Scientist: The target is a bacterial CBS domain-containing protein, with a surface that mixes hydrophobic and charged side chains. How does a 72-residue minibinder cover the first kind without stranding the second away from water?

Target sequence: MEDNTMKVRDVMQGQIYMISGLATVREAVSEMKAKGVTALVIERRHEDDEYGIISIDMIAERAIAMNKSLDRMNVYEVMDKPALTVADHMAVKYAVRLLSRLDHRRALVIEDGTACGLVTLRDMVLSYAAEPQG

Starting binder: LEKLLEEFLEFLKSLSEYVNAYLKSSKKKGKLTKKIIEKIEKLFVQAFKEFEEEVEEELEKEEEEKKKKKNQ

Predicted complex (target, then binder):
């Protein structure tokens, strides 16, 4: 541990995968299975646009629980956009607070204006609990 | 103490950036809601309250450590 404070970059998943907002929700699920991930990133259309995130939780809550066809819904109908973002150097305690208060389970990690990872409440809690408390 | 302040300022920066991006996107989509605005207001109020408590705890910890060093 190079710092007394655990940072988001220390616990994030650094491999992210993109999907088109025009893909079907079924295609998103297939990609999640193929890559072994529970969330995908929707790329910005241009520099002034925002990233999006689609996750297993969103699909469960917004499609399946609502009795919607995964073949007839597009990613953009289910995703969060703007994606909630956190800086890579943000302290984990504050990232947890931000996600919790906004009822988000994950956020996109930004380094110098560019997506570099994903972080989840689960991973942050597990890593935070391993750190000594003063 | 300075470290605690720096961490809090980073939190505020990220929250402000999210709010700005969300408002910009919501304006384009016509989906801005009063419920979301109220939730954001509560988040700021809670954040300042929690920061104040954390500062007080840090100052108490520093005072106790000073007393321990004096007694040693």

Colleague: We can compare mutations, each made on the running best. All structures and effects on binding here are computed, not measured.

Scientist: In binder helix 1, E7 rests against target A91 and Y94, and Y18 against target L84 and L102. What happens to affinity with E7M and Y18V?

Colleague: Predicted affinity falls, and no reliable pose emerges. Either mutation could be responsible.

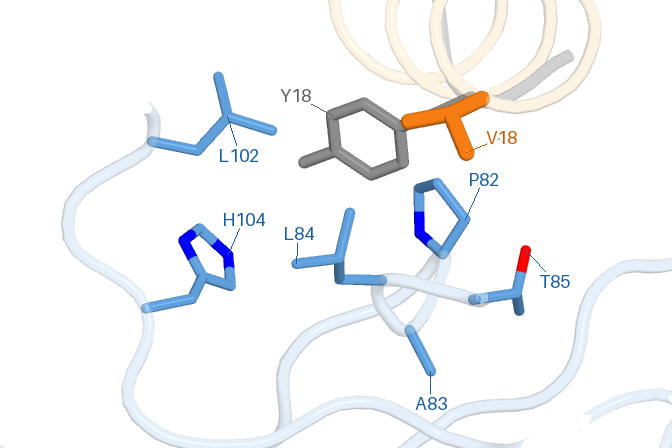
Y18V near target P82, L84 and L102, with the old side chain gray, the new one orange and target residues blue. Here and below, any dashes link polar atoms that lie close in one sampled model; a bond that most other predictions lack is treated as absent in the text.

Scientist: In helix 2, binder E50 forms salt bridges with target R97 and R101, while binder K61 has no lasting contact. Does the E50Q, K61Q design bind more or less avidly?

Colleague: About equally, by prediction, so the start stays. Q50 lies against both arginines and hydrogen-bonds to R101, and binder E10 gains contact with target M90. These contacts may offset the lost salt bridges.

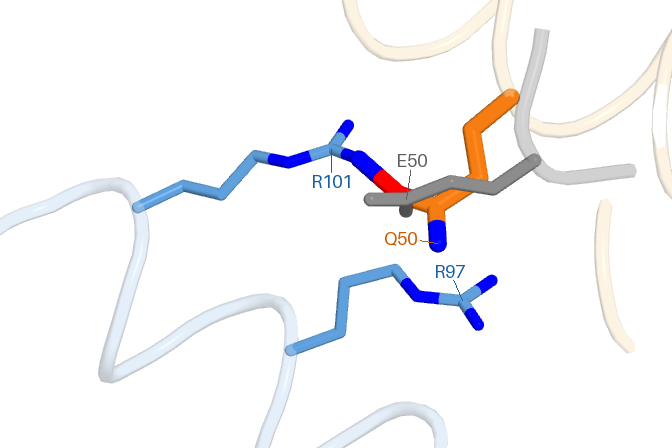
E50Q beside target R97 and R101.

Scientist: Binder E54, in helix 2, hydrogen-bonds to target Y94 and pairs with target R97. Is E54Q, together with Y18V at the leucine contact, expected to enhance or reduce affinity?

Colleague: It is expected to reduce it. The binder's placement becomes uncertain, and the lost charge cannot be separated from the lost ring.

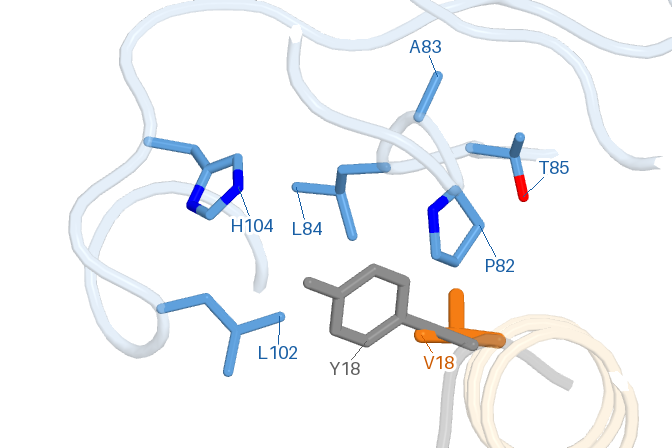
Y18V among target L84, L102 and H104.

Scientist: Binder E7 meets target A91 and Y94, and Q46 in helix 2 grazes target R101. Do E7L and Q46E favour binding or disfavour it?

Colleague: They disfavour it in the prediction. There is no dependable pose to explain why, or to assign blame.

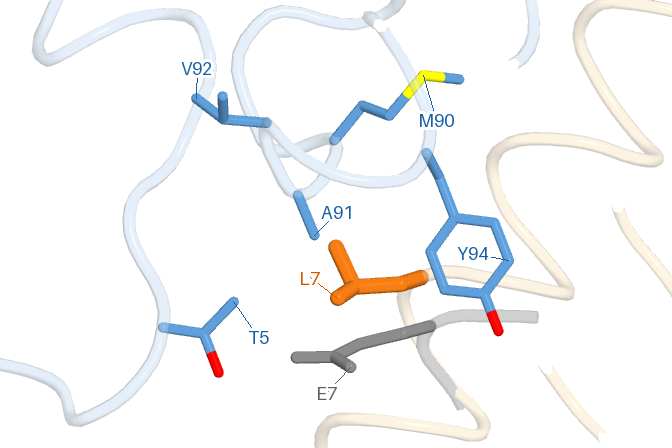
E7L, laid onto the earlier design's pose, near target A91 and Y94.

Scientist: E54K reverses the binder charge facing target Y94 and R97. Does it help or hurt?

Colleague: It hurts predicted binding and leaves the pose unresolved. Lysine probably turns attraction to the arginine into repulsion.

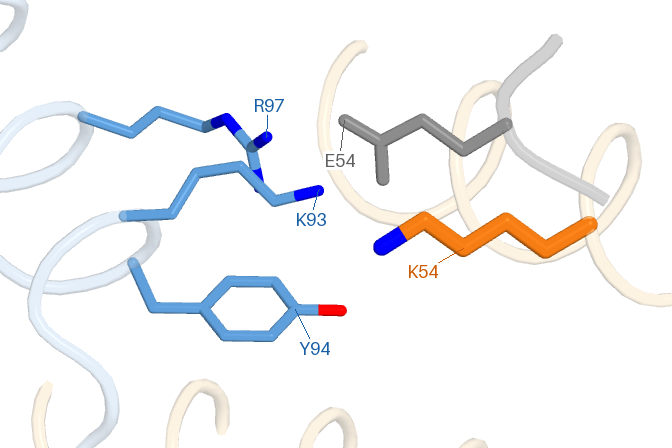
E54K beside target K93, Y94 and R97.

Scientist: Can Y18V alone, replacing the ring against target L84 and L102, out-bind the running best?

Colleague: No, it is predicted to fall short, with no settled pose. Valine likely cannot fill the tyrosine's space. This mutation could account for both earlier losses that include it, though its partners are not thereby cleared.

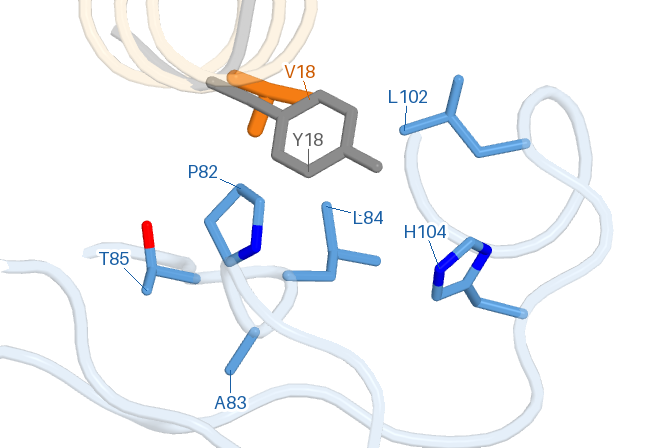
Y18V with target A83, L84 and L102.

Scientist: Binder E10, in helix 1, lies against target H89 and hydrogen-bonds to it. What happens to affinity with E10D?

Colleague: Computed affinity rises, and this becomes the running best. D10 keeps the charge on a shorter side chain but only brushes target H89 and M90, so the contacts do not explain the gain.

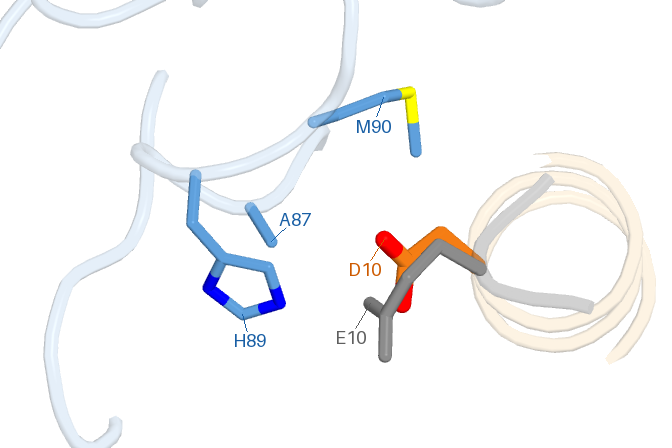
E10D near target A87, H89 and M90.

Scientist: In helix 1, binder F11 covers target Y94, R97 and L98, and binder A21 meets the target's E50 and P82. Does the F11L, A21I design bind more or less avidly?

Colleague: Far less avidly, by prediction, and without a reliable pose. Losing the broad ring, crowding position 21, or both may be the cause.

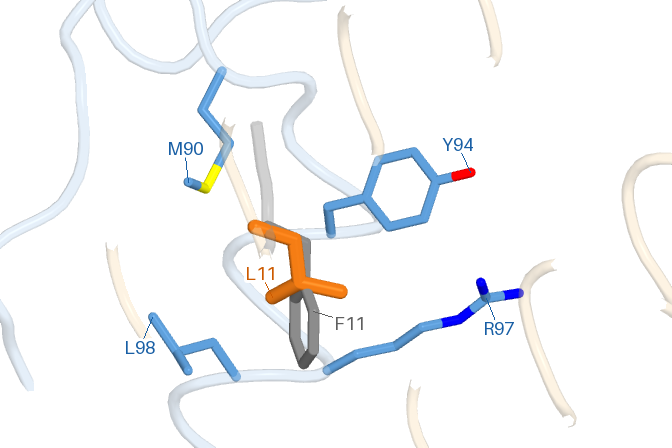
F11L beside target Y94, R97 and L98.

Scientist: Binder Y18 now contacts target P82, A83, L84, L102 and H104. Is Y18L expected to enhance or reduce affinity?

Colleague: To reduce it, in the prediction, and the placement is again uncertain. Leucine is larger than valine, but hydrophobic bulk alone seems a poor substitute for tyrosine's flat ring and hydroxyl.

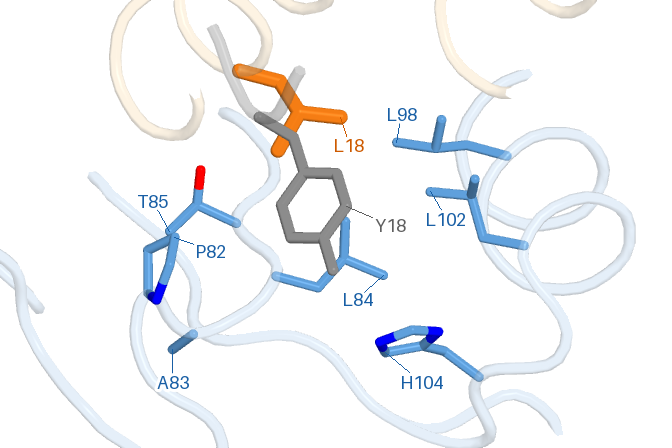
Y18L among target L84, L98, L102 and H104.

Scientist: Binder Y22, in helix 1, only skims target P82. Does Y22A favour binding or disfavour it?

Colleague: It disfavours modelled binding, leaving no clear pose. So light a contact hardly explains that, although the ring might shield the interface edge or support the binder's fold.

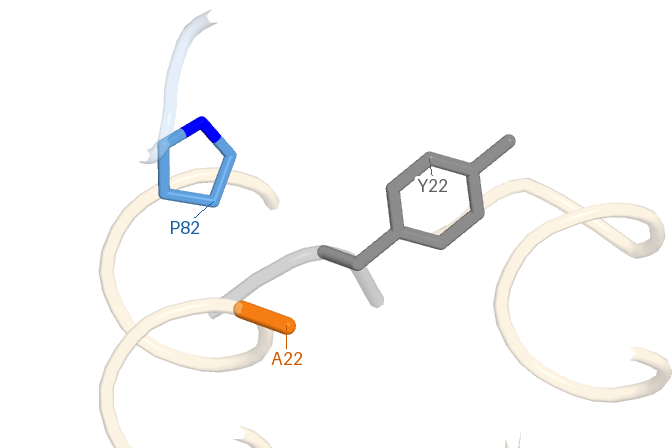
Y22A beside target P82.

Scientist: Binder I40, in helix 2, has no consistent target contact. Does I40F help or hurt?

Colleague: It helps predicted binding greatly and joins E10D in the running best. F40 just grazes target L102, while binder E50 loses its packing against target R97 but keeps the salt bridge. Those contacts do not account for so large a gain; perhaps the ring steadies the two helices.

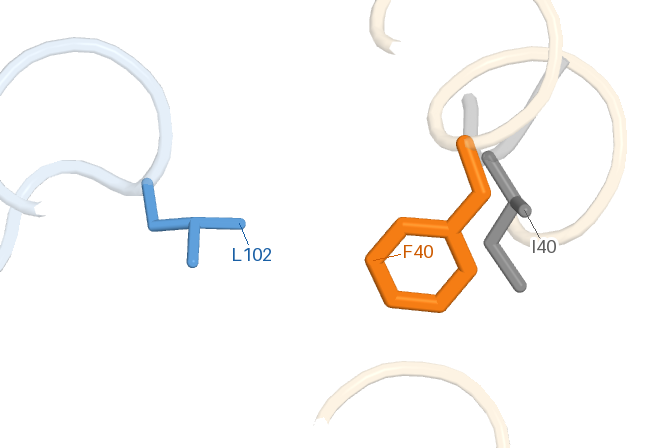
I40F near target L102.

Scientist: Binder E50 still bridges target R97 and R101. Can E50H out-bind the running best?

Colleague: No, it is predicted to fall far short. H50 makes only glancing contact with the arginines. Since glutamine is tolerated in an earlier design, charge loss may not be the whole reason: histidine may also lack the necessary reach and flexibility.

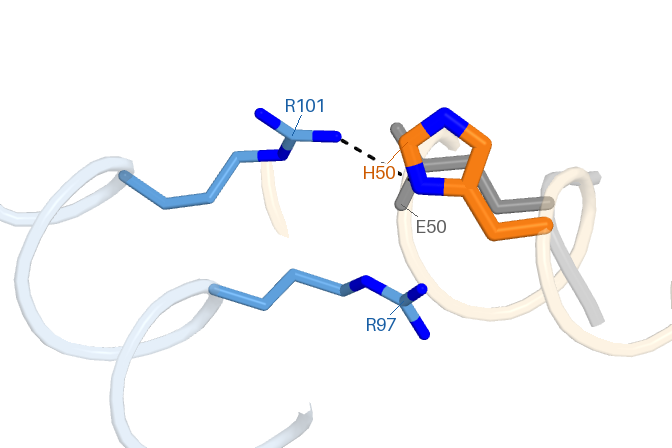
E50H beside target R97 and R101.

Scientist: Binder K3, in helix 1, forms a salt bridge with target D3 and hydrogen-bonds to target T5. Binder A21 meets target E50 and P82. What happens to affinity with K3E and A21L?

Colleague: Predicted affinity falls. E3 has no lasting contact, L21 keeps alanine's partners, and binder Q46 gains packing against target R101. The broken charge pair is a plausible cause, but leucine's bulk may contribute.

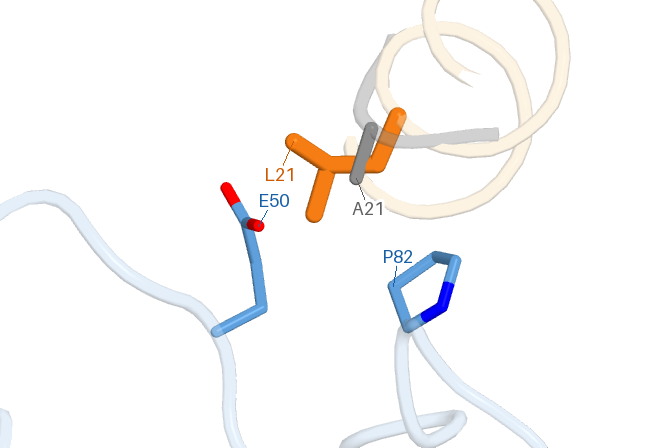
A21L beside target E50 and P82.

Scientist: Binder F8, in helix 1, brushes target Y94, and F11 covers target Y94, R97 and L98. Does the F8V, F11L design bind more or less avidly?

Colleague: Far less avidly, as modelled, with no trustworthy pose. Both designs containing F11L fare very poorly, which suggests that ring matters, but neither isolates it.

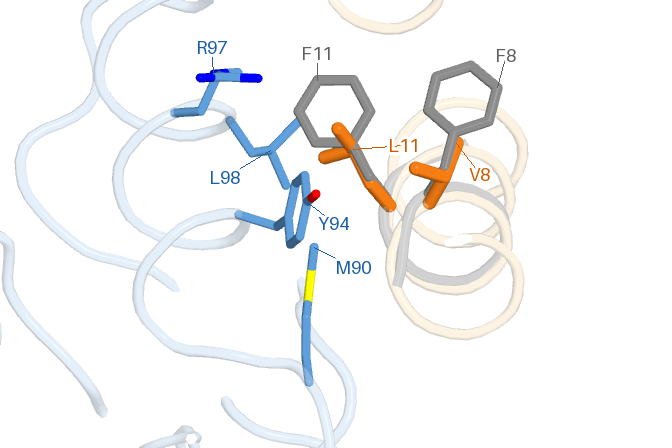
F11L and F8V near target M90, Y94, R97 and L98.

Scientist: In the running best, binder D10 hydrogen-bonds to target H89 and rests against target M90. Is D10P expected to enhance or reduce affinity?

Colleague: It is expected to do neither, so D10 stays. P10 sits against H89 without the hydrogen bond, which therefore seems dispensable. Proline usually strains a helix, and the contacts do not explain its tolerance here.

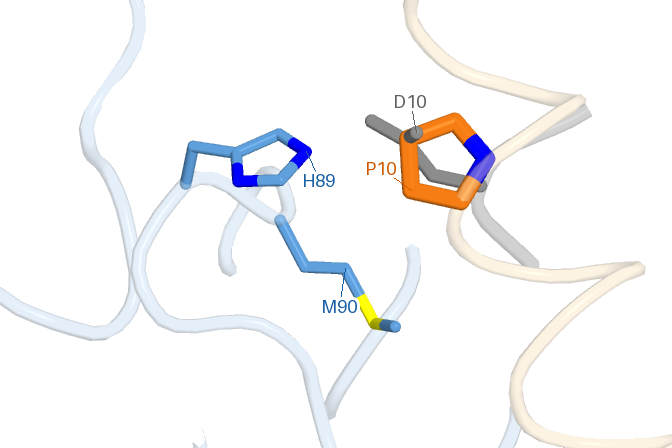
D10P beside target H89 and M90.

Scientist: Binder Y18 lies against target P82, A83, L84 and L102. Does Y18W favour binding or disfavour it?

Colleague: It strongly disfavours predicted binding, and no pose is convincing. With valine and leucine also losing, this site appears to want tyrosine's particular size and shape, and possibly its hydroxyl.

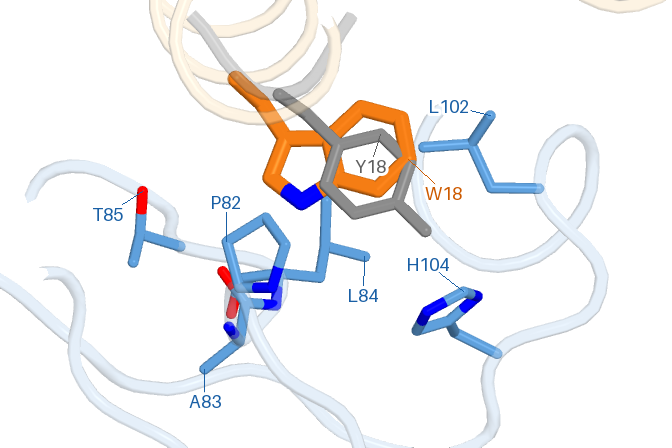
Y18W among target P82, L84, L102 and H104.

Scientist: Binder F11 covers target Y94, R97 and L98, while binder E54 bonds to the first two. Do F11Y and E54D help or hurt?

Colleague: Together they help predicted binding, and both are carried forward. Y11 keeps those contacts and adds target M90, while D54 keeps the hydrogen bond and salt bridge. Binder Y22 also settles against target P82, and binder E50 against target R97. Retaining the ring and the charge while adjusting their reach may improve the fit, but neither mutation can take sole credit.

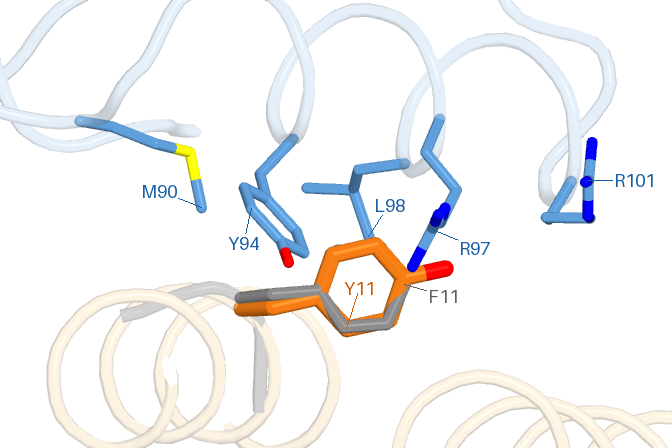
F11Y among target M90, Y94, R97 and L98.

Scientist: In helix 2, binder L43 leans on target R101, which binder Q46 lightly touches. Can L43Y with Q46E out-bind the running best?

Colleague: No, it falls short in the prediction. Y43 contacts target L102 instead, E46 still only grazes R101, and binder S14 gains a hydrogen bond to the backbone of target T85. Lost packing on the arginine may matter, although Q46E appears in an earlier losing pair too.

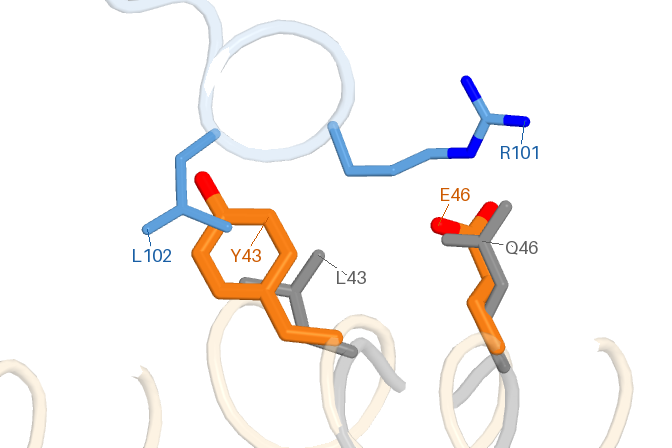
L43Y and Q46E beside target R101 and L102.

Scientist: Binder A21 meets target E50 and P82, while Q72, in the binder's terminal loop, has no stable contact. What happens to affinity with A21K and Q72H?

Colleague: Computed affinity falls. K21 keeps both partners and adds a salt bridge to target E50, binder Q46 gains packing on target R101, and H72 stays unengaged. Added contacts do not explain a loss. Perhaps confining and desolvating lysine costs more than the bridge returns, though Q72H is not excluded.

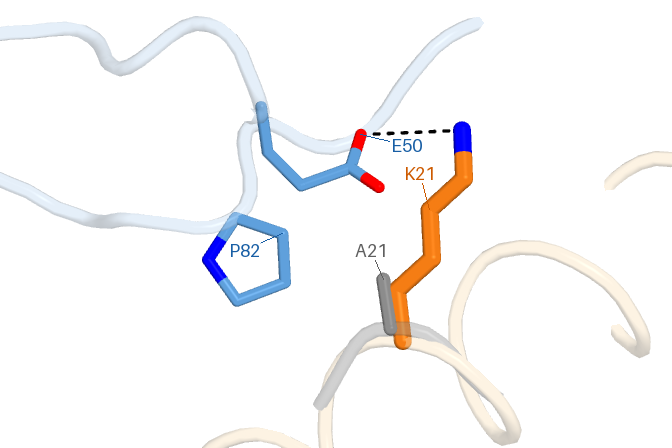
A21K beside target E50 and P82.

Scientist: Which design is best overall?

Colleague: The one carrying E10D, F11Y, I40F and E54D. It is predicted to bind far better than the start, with a confidently modelled interface.

Final binder: LEKLLEEFLDYLKSLSEYVNAYLKSSKKKGKLTKKIIEKFEKLFVQAFKEFEEDVEEELEKEEEEKKKKKNQ

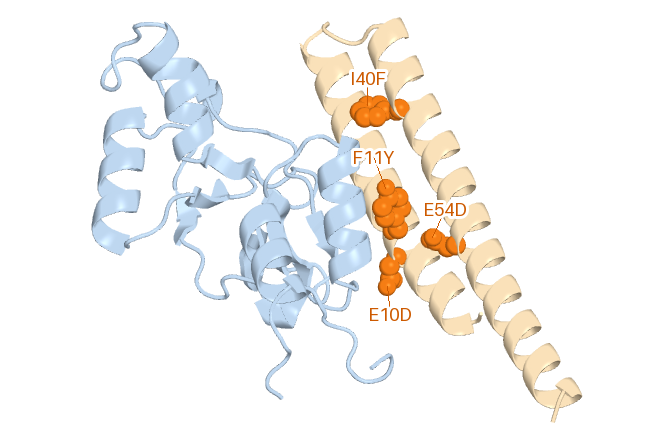
The whole final complex, with the target pale blue, the binder pale orange and side chains that differ from the start as orange spheres.

Scientist: What does this target want from a binder?

Colleague: Along helix 1, the predictions favour well-fitted aromatic rings. Binder Y11 covers target M90, Y94, R97 and L98. Binder Y18 lies against target A83, L84 and L102 and hydrogen-bonds to H104, and binder Y22 rests on target P82. Around them, binder E7 meets target A91 and Y94, binder L15 meets target L98 and L102, and the small A21 fits against target E50 and P82.

Along helix 2, they favour acidic side chains facing the arginines: binder E50 for target R97 and R101, though glutamine seems tolerable, and binder D54 for target R97 and Y94. Binder L43 supplies packing against R101. They also favour phenylalanine at binder position 40 and aspartate over glutamate at 10, for reasons the contacts leave open.

The predictions argue against valine, leucine or tryptophan at binder position 18, alanine at 22, histidine at 50 and lysine at 54. Leucine at 11, larger residues at 21, hydrophobic replacements at 7 and glutamate at 46 also look unfavourable, though that evidence comes only from paired mutations.